# Design review: a nanobody against the Preu2 carrier domain

The starting design is a nanobody (VHH) that rests mainly through its CDR3 loop on the carrier domain of Preu2, a reducing polyketide synthase from Preussia isomera. All structures and outcomes here are computed, and none has been confirmed by experiment.

Target sequence: SSSHDIIRNGLVERLSVLLQVDVKQIDEDISLLDMGIDSLVASEIGSWARKELRVQIPHSMIFGGASVANIVDFAVAHL

Starting design: QVQLQESGGGLVQAGGSLRLSCAASGSTSSINFMGWYRQAPGKEREQVAGILSNGNTRYADSVKGRFTISRDNDTVYLQMNSLKPEDTAVYYCAASKLYAFARESLIDYWGQGTQVTVSS

Computed backbone of the complex, before any changes:
């Protein structure tokens, strides 16, 4: 959907900045744990979602093996 | 395309050390993840150590504190200390375009493998 694409692109761009990698090197289906994210990056994802989307992403979701796609689906469902 | 060339394998006594090297050549600017997998006879191939373009590393629990991965541009090294017979395996250099400690299915390029044999 349009909302899904906008949110996905926003999150991927935010991660690109945080991790200092090209957006093409971020795969939306890989677990954030396998991307080696730490608590600081996880906190920044949460802050981004609260500020930009008014959505609270559970920490348990991020550290439970969620991918970018999973976070985007959650965000869209809670807009 | 990218080619990976391993070196440094061999026979070593338990408690000894080896250093593996893997040089990437070709269109290497697209590579983010580099790392090492190993496969012992009759076992599945497992990720031993990996390193991302920003220097972040991850290790299998069985090698933490004994193995150190490092990277200089397109060459990755695995320093293997305090070697045990259980470390005997073919070691494969692996690379991926993605920012991830990639599981096997996400690896874009594989080396041919180098044998490491640890005698007791």
């Amino acid at each position: 959907s349009s909302s899904h694409d906008i949110i996905r692109n926003g999150l991927v761009e935010r991660l690109s900045v945080l991790l200092q990698v090209d957006v093409k090197q971020i795969d939306e289906d890989i677990s954030l744990l396998d991307m080696g994210i730490d608590s600081l990056v996880a906190s920044e994802i949460g802050s981004w979602a609260r500020k930009e989307l008014r959505v609270q992403i559970p920490h348990s979701m991020i550290f439970g093996g969620a991918s970018v796609a999973n976070i985007v689906d959650f965000a869209v469902a809670h807009l | 395309q990218v080619q990976l060339q391993e070196s440094g394998g061999g026979l070593v006594q338990a408690g000894g050390s080896l250093r593996l090297s893997c040089a990437a050549s070709g269109s290497t600017s697209s590579i983010n993840f580099m790392g090492w997998y190993r496969q012992a006879p009759g076992k599945e191939r497992e990720q031993v150590a990996g390193i991302l373009s920003n220097g972040n590393t991850r290790y299998a629990d069985s090698v933490k504190g004994r193995f150190t991965i490092s990277r200089d541009n397109d060459t990755v090294y695995l320093q293997m200390n305090s070697l045990k017979p259980e470390d005997t395996a073919v070691y494969y250099c692996a690379a991926s375009k993605l920012y991830a400690f990639a599981r096997e299915s996400l690896i874009d390029y594989w080396g041919q493998g180098t044998q490491v044999t640890v005698s007791s």

Numbering runs sequentially along each chain, without an antibody scheme. In CDR3, binder L98 lies against target Q25, D27 and I30, while binder Y99 covers target L19, V21, Q25 and M35. Binder A100 and L106 also meet target I30. The backbones of binder K97 and Y99 hydrogen-bond to target Q25, and that of binder F101 to target D34. From CDR1, S30 and N32 also bond to target Q25, and from CDR2, R58 forms a salt bridge with target D34.

## Round 1: L to F at position 52, L to M at position 98

Against the starting design, this variant is predicted to bind far more weakly. Binder L52, in CDR2, only grazes target M35 beforehand, whereas binder L98 is central. The variant cannot be placed reliably, so contacts cannot show which change is responsible.

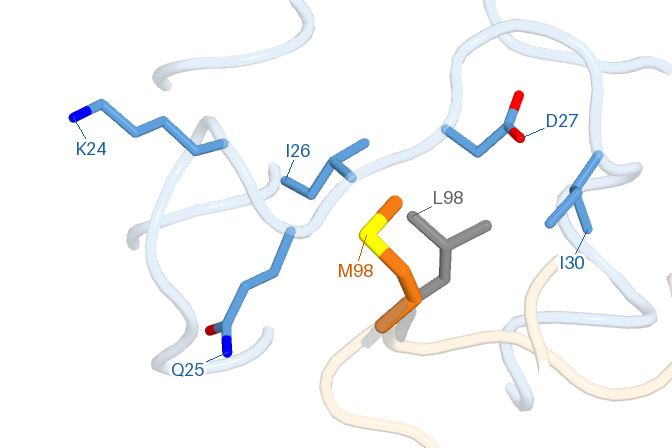
L to M at position 98 near target Q25, D27 and I30, with the old side chain gray, the new one orange and target residues blue. Each close-up shows one of several predicted models, with close polar atoms joined by dashes; the description keeps to bonds found in a majority of the models.

## Round 2: L to I at position 98, S to G at position 105

These changes seem to hurt predicted binding badly. Isoleucine only brushes target Q25, D27 and I30, perhaps because it branches closer to the backbone than leucine. CDR3 position 105 has no lasting contact either way, and a new hydrogen bond from binder N56 to target G36 does not compensate.

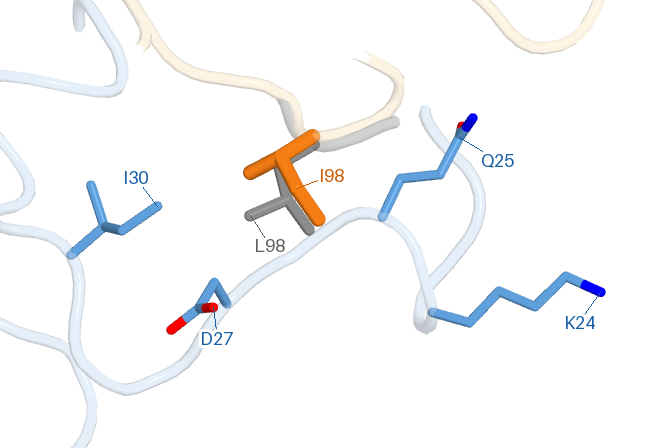
L to I at position 98 near target Q25, D27 and I30.

## Round 3: L to Y at position 98, F to Y at position 101, L to K at position 106

This variant is expected to bind more strongly and becomes the current lead. Binder Y98 keeps leucine's partners, and binder Y101 keeps the backbone bond to target D34 but leaves target G36. Binder K106 still rests on target I30 and adds a salt bridge to target D27, a role that plausibly suits lysine's nonpolar stem and charged tip.

Elsewhere, binder R103 gains a salt bridge to target D34, and binder Y99 loses target M35. All three changes carry forward, and none can be credited alone.

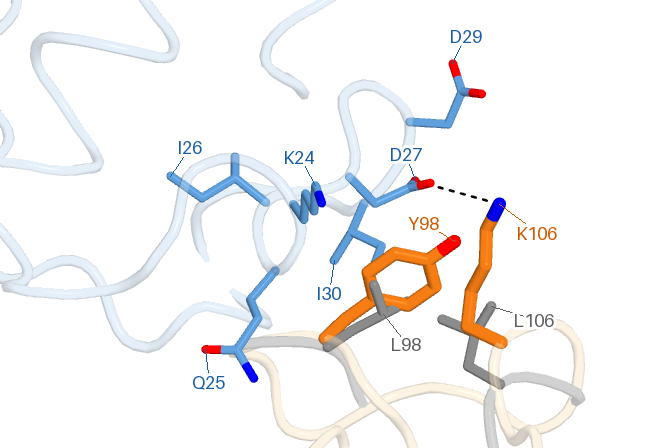
L to Y at position 98 and L to K at position 106 near target Q25, D27 and I30.

## Round 4: N to S at position 32, Y to L at position 98, Y to L at position 99

The modelled interface binds far worse than the current lead's. Binder S32 still bonds to target Q25, and binder L99 keeps tyrosine's contacts, but binder L98 misses target I30. The binder's K97 hydrogen bond and R103 salt bridge also disappear, while its N56 and Y101 gain contacts. Removing both rings may unseat the loop.

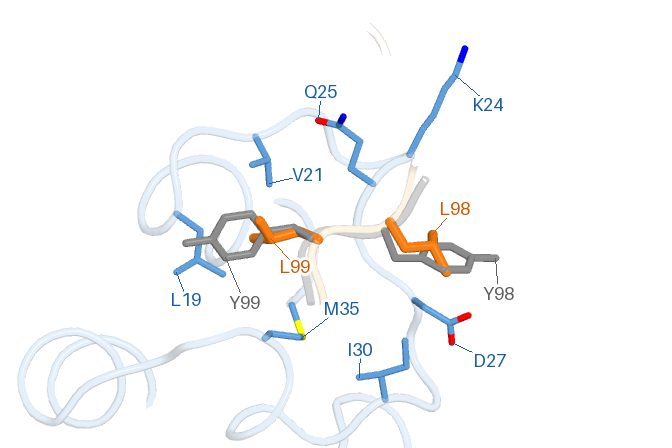
Y to L at positions 98 and 99 near target L19, V21, Q25 and I30.

## Round 5: A to F at position 100, K to H at position 106

In silico, this pair should lower affinity sharply. In the current lead, binder A100 tucks against target I30 and M35, where a ring may not fit. Histidine, shorter than lysine and mostly neutral, may also forfeit the salt bridge to target D27. No dependable pose emerges to test either idea.

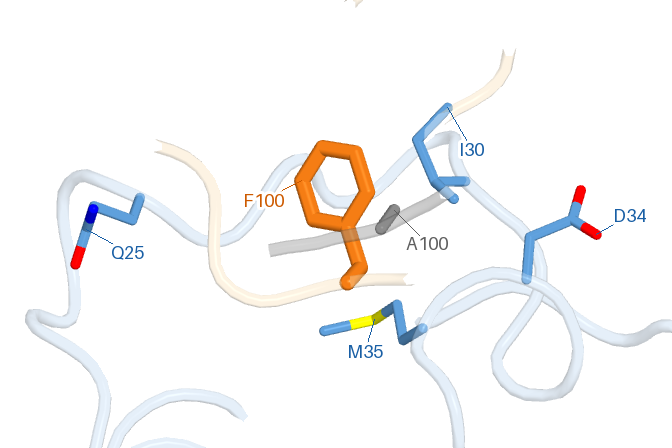
A to F at position 100 near target I30, D34 and M35.

## Round 6: Y to L at position 99, A to W at position 100, K to Y at position 106

If these changes go ahead, the current lead is predicted to remain much the better binder. The variant's placement is uncertain. Tryptophan could crowd target I30 and M35, tyrosine offers target D27 no charge, and leucine removes the ring beside target L19 and V21.

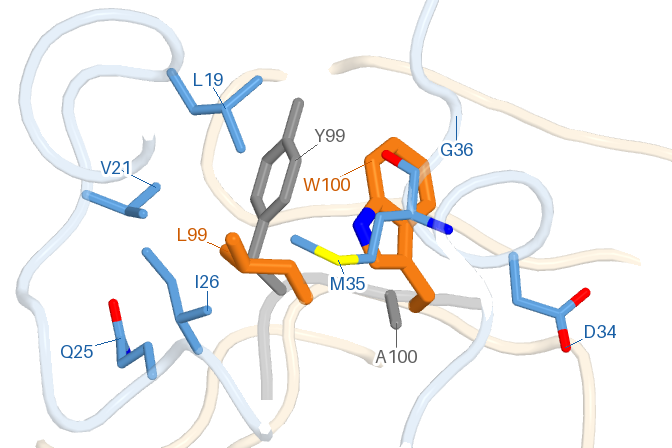
A to W at position 100 and Y to L at position 99, overlaid on the earlier pose near target L19, V21 and M35.

## Round 7: R to Y at position 58, Y to F at position 98, K to R at position 106

Versus the current lead, computed binding is far weaker, with no trustworthy pose. Phenylalanine keeps a ring and arginine keeps a charge, but tyrosine cannot reproduce binder R58's salt bridge to target D34. That loss is a plausible cause, though it is not isolated.

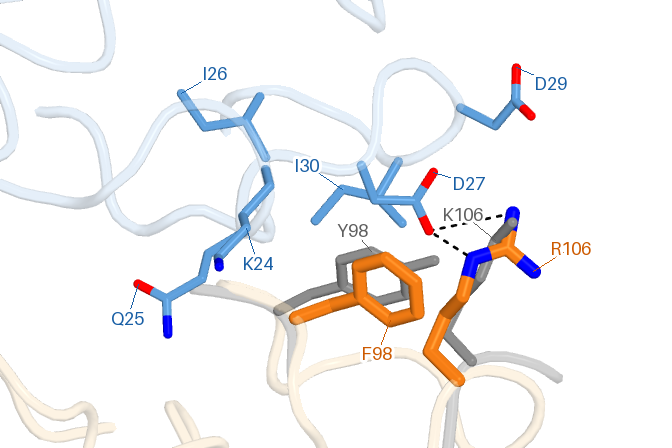
Y to F at position 98 and K to R at position 106 near target Q25, D27 and I30.

## Round 8: Y to F at position 99, R to G at position 103

These CDR3 changes seem to help predicted binding, and both enter the current lead. Binder F99 keeps the packing against target L19 and V21 and the backbone bond to target Q25. A ring without a hydroxyl may suit that nonpolar patch.

Glycine gives up binder R103's salt bridge to target D34, so that bridge appears dispensable, and its flexibility might ease the loop. The contacts alone do not explain the gain.

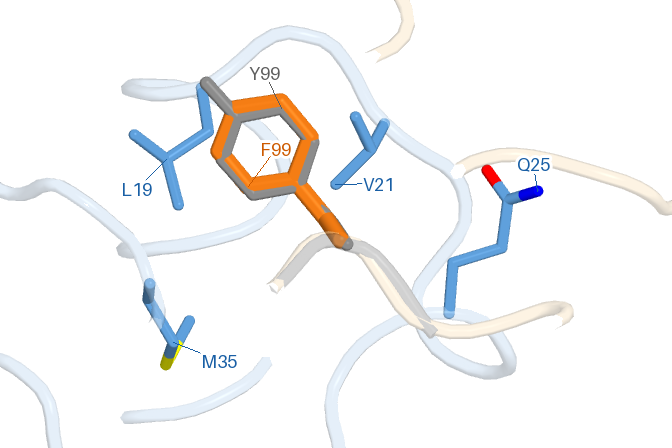
Y to F at position 99 near target L19, V21, Q25 and M35.

## Round 9: K to L at position 97, F to S at position 99, Y to S at position 101

This variant is expected to bind much less strongly and finds no settled position. All three sites bond through their backbones in the current lead, but their side chains may still position the loop. Serine also offers little to cover target L19 and V21.

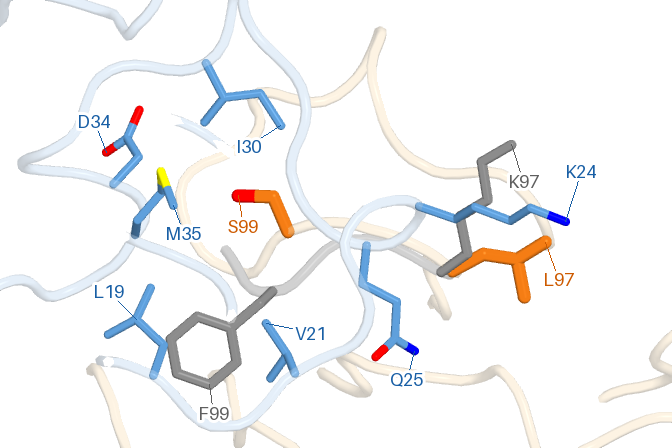
F to S at position 99 and K to L at position 97, overlaid on the earlier pose near target L19, V21 and Q25.

## Round 10: S to M at position 53, Y to N at position 98

This interface binds far worse in the prediction. Binder M53, in CDR2, loses serine's slight touch on target V21, and binder N98 retains only target I30. Target Q25 gains a hydrogen bond from binder N32 but loses those from the backbones of binder S30, K97 and F99. The ring at position 98 may therefore support the bonds around it.

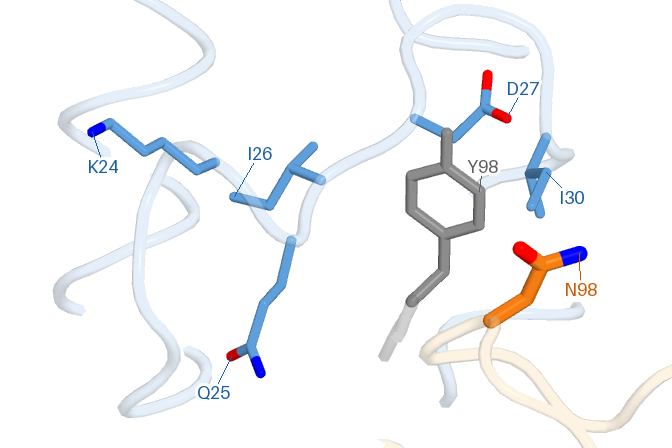
Y to N at position 98 near target Q25, D27 and I30.

## Round 11: R to K at position 58, Y to F at positions 98 and 101

In silico, these changes should lower affinity. Each new residue keeps its predecessor's contacts, including the salt bridge to target D34. Binder N32, F99 and A102 even gain contacts, while binder K106 loses its packing against target D27. The contacts do not clearly account for the decline.

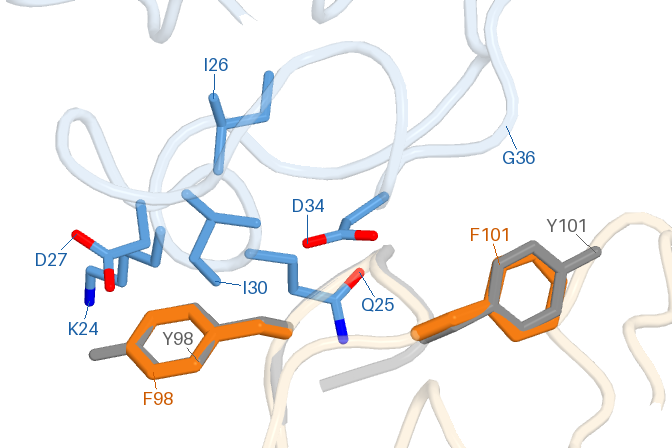
Y to F at positions 98 and 101 near target Q25, D27, I30 and D34.

## Round 12: N to Y at position 32, Y to P at position 98

With these changes made, the current lead stays far ahead in predicted binding. Binder N32 only skims target V21 and Q25 in the current lead, and tyrosine adds bulk there. Proline removes the aromatic contact with target Q25, D27 and I30 and may distort CDR3, though the pose is too uncertain to tell.

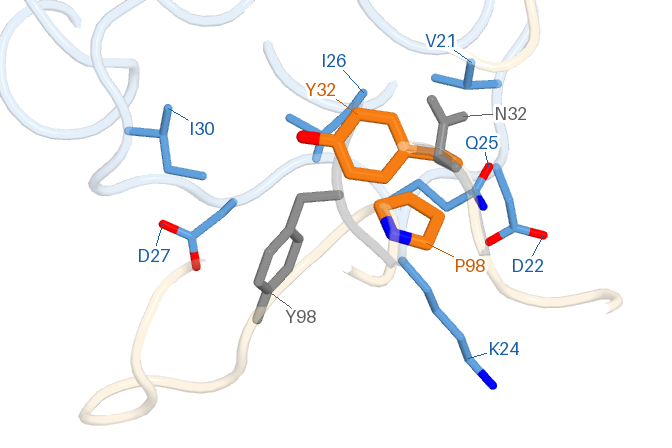
Y to P at position 98 and N to Y at position 32, overlaid on the earlier pose near target V21, Q25 and I30.

## Round 13: N to V at position 32, K to F at position 106

Set against the current lead, this variant is modelled as binding far more weakly, without a reliable placement. Both changes remove polar groups. Phenylalanine might still cover target I30 but cannot form a salt bridge with target D27, which may contribute to the drop.

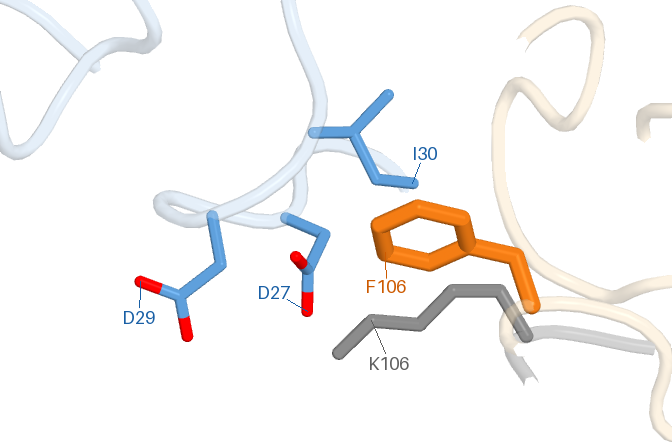
K to F at position 106, overlaid on the earlier pose near target D27, D29 and I30.

## Round 14: R to H at position 58, F to I at position 99

This pair seems to hurt computed binding severely and leaves the pose unresolved. Histidine is probably a poor partner for target D34, and branched isoleucine may fit target L19 and V21 less well than a flat ring.

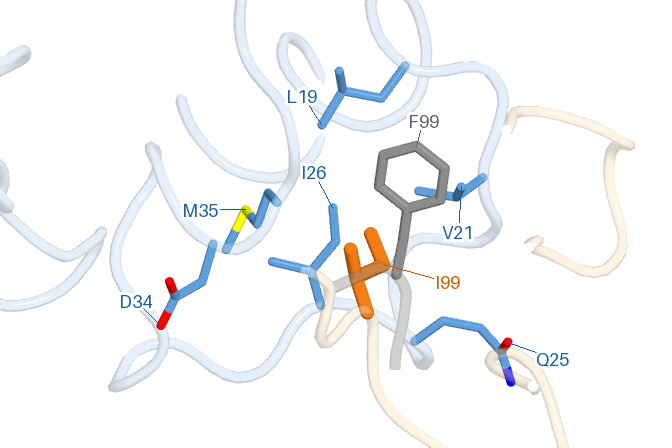
F to I at position 99 near target L19, V21 and Q25.

## Round 15: L to V at position 52, Y to R at position 98, Y to W at position 101

This variant is predicted to bind much less strongly. Arginine might seem suited to target D27, but it replaces a ring that also meets target Q25 and I30. Valine shortens a side chain near target M35, and tryptophan adds bulk near target D34. Without a credible pose, the cause stays open.

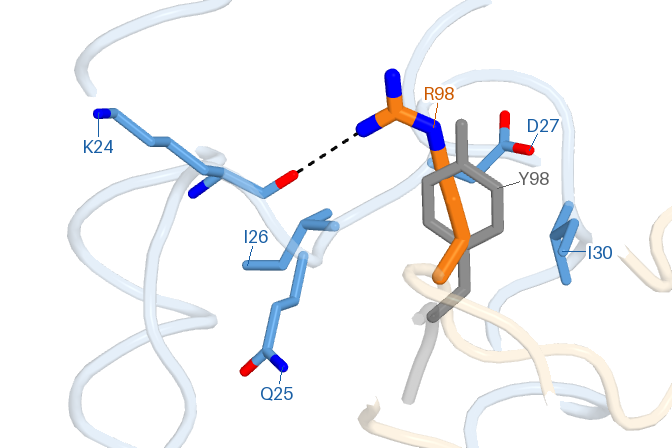
Y to R at position 98 near target Q25, D27 and I30.

## Round 16: L to W at position 52, S to D at position 53

The computed interface binds far worse and has no dependable geometry. Binder L52 and S53 merely graze target M35 and V21, respectively, so lost contacts explain little. Added bulk, or a negative charge near an already acidic surface, may be disruptive even with CDR3 unchanged.

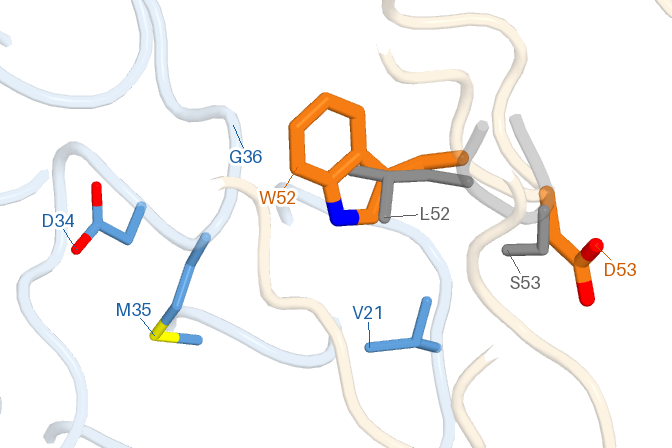
L to W at position 52 and S to D at position 53 near target V21, D34 and M35.

## Round 17: N to Y at position 32, F to T at position 99

In silico, these changes should lower affinity greatly. Small, polar threonine probably covers target L19 and V21 poorly, and tyrosine may crowd the CDR1 edge near target Q25. The variant docks too uncertainly to confirm either reading.

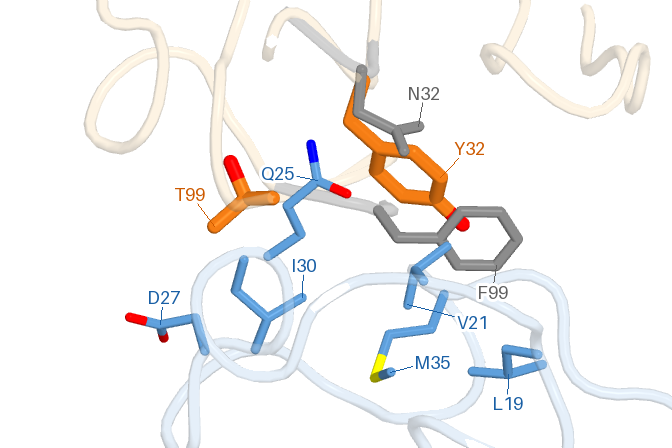
F to T at position 99 and N to Y at position 32, overlaid on the earlier pose near target L19, V21 and Q25.

## Round 18: F to L at position 99, A to L at position 100, K to H at position 106

If this set goes ahead, the current lead is expected to remain the better binder by far. No firm pose results. The possible costs are a lost ring beside target L19 and V21, crowding at target I30 and M35, and less charge facing target D27.

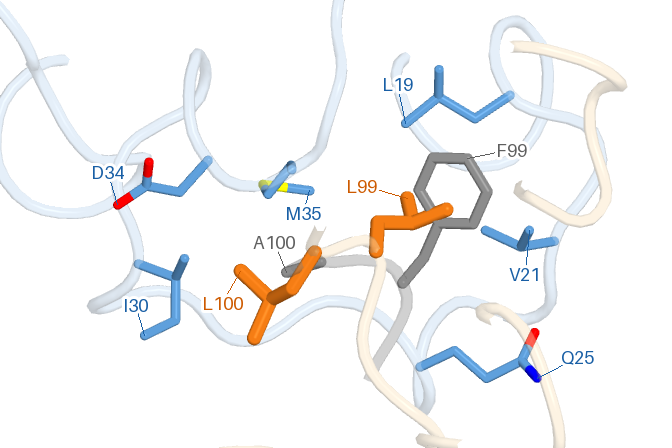
F to L at position 99 and A to L at position 100 near target L19, V21, I30 and M35.

## The final design and what the target favors

The best design comes from round 8: QVQLQESGGGLVQAGGSLRLSCAASGSTSSINFMGWYRQAPGKEREQVAGILSNGNTRYADSVKGRFTISRDNDTVYLQMNSLKPEDTAVYYCAASKYFAYAGESKIDYWGQGTQVTVSS

It carries L to Y at position 98, Y to F at position 99, F to Y at position 101, R to G at position 103 and L to K at position 106. It is predicted to bind far better than the starting design, with a confidently modelled interface.

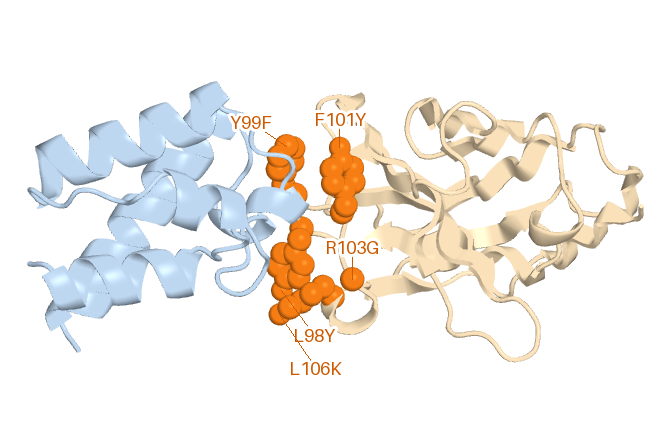
The final complex, with the target pale blue, the binder pale orange and side chains that differ from the start as orange spheres.

The predictions favor a binder whose backbone bonds to target Q25 through positions 30, 97 and 99, and to target D34 through position 101. Around those bonds, they favor tyrosine at binder position 98 against target Q25, D27 and I30, phenylalanine at 99 against target L19 and V21, and a small alanine at 100 against target I30 and M35. Tyrosine at binder position 101 and glycine at 103 belong to the best combination, although their side-chain roles are unclear. Two long, positive side chains complete the site, with binder R58 pairing with target D34 and binder K106 with target D27.

On the binder, the predictions disfavor losing the aromatic rings at 98 or 99, enlarging 100, removing the charge at 58 or 106, and adding bulk at 32, 52 or 53. Even a conservative set of changes that preserves most contacts fares worse. Every round combines changes, so these preferences are inferred from patterns across variants, and none is established for a single residue.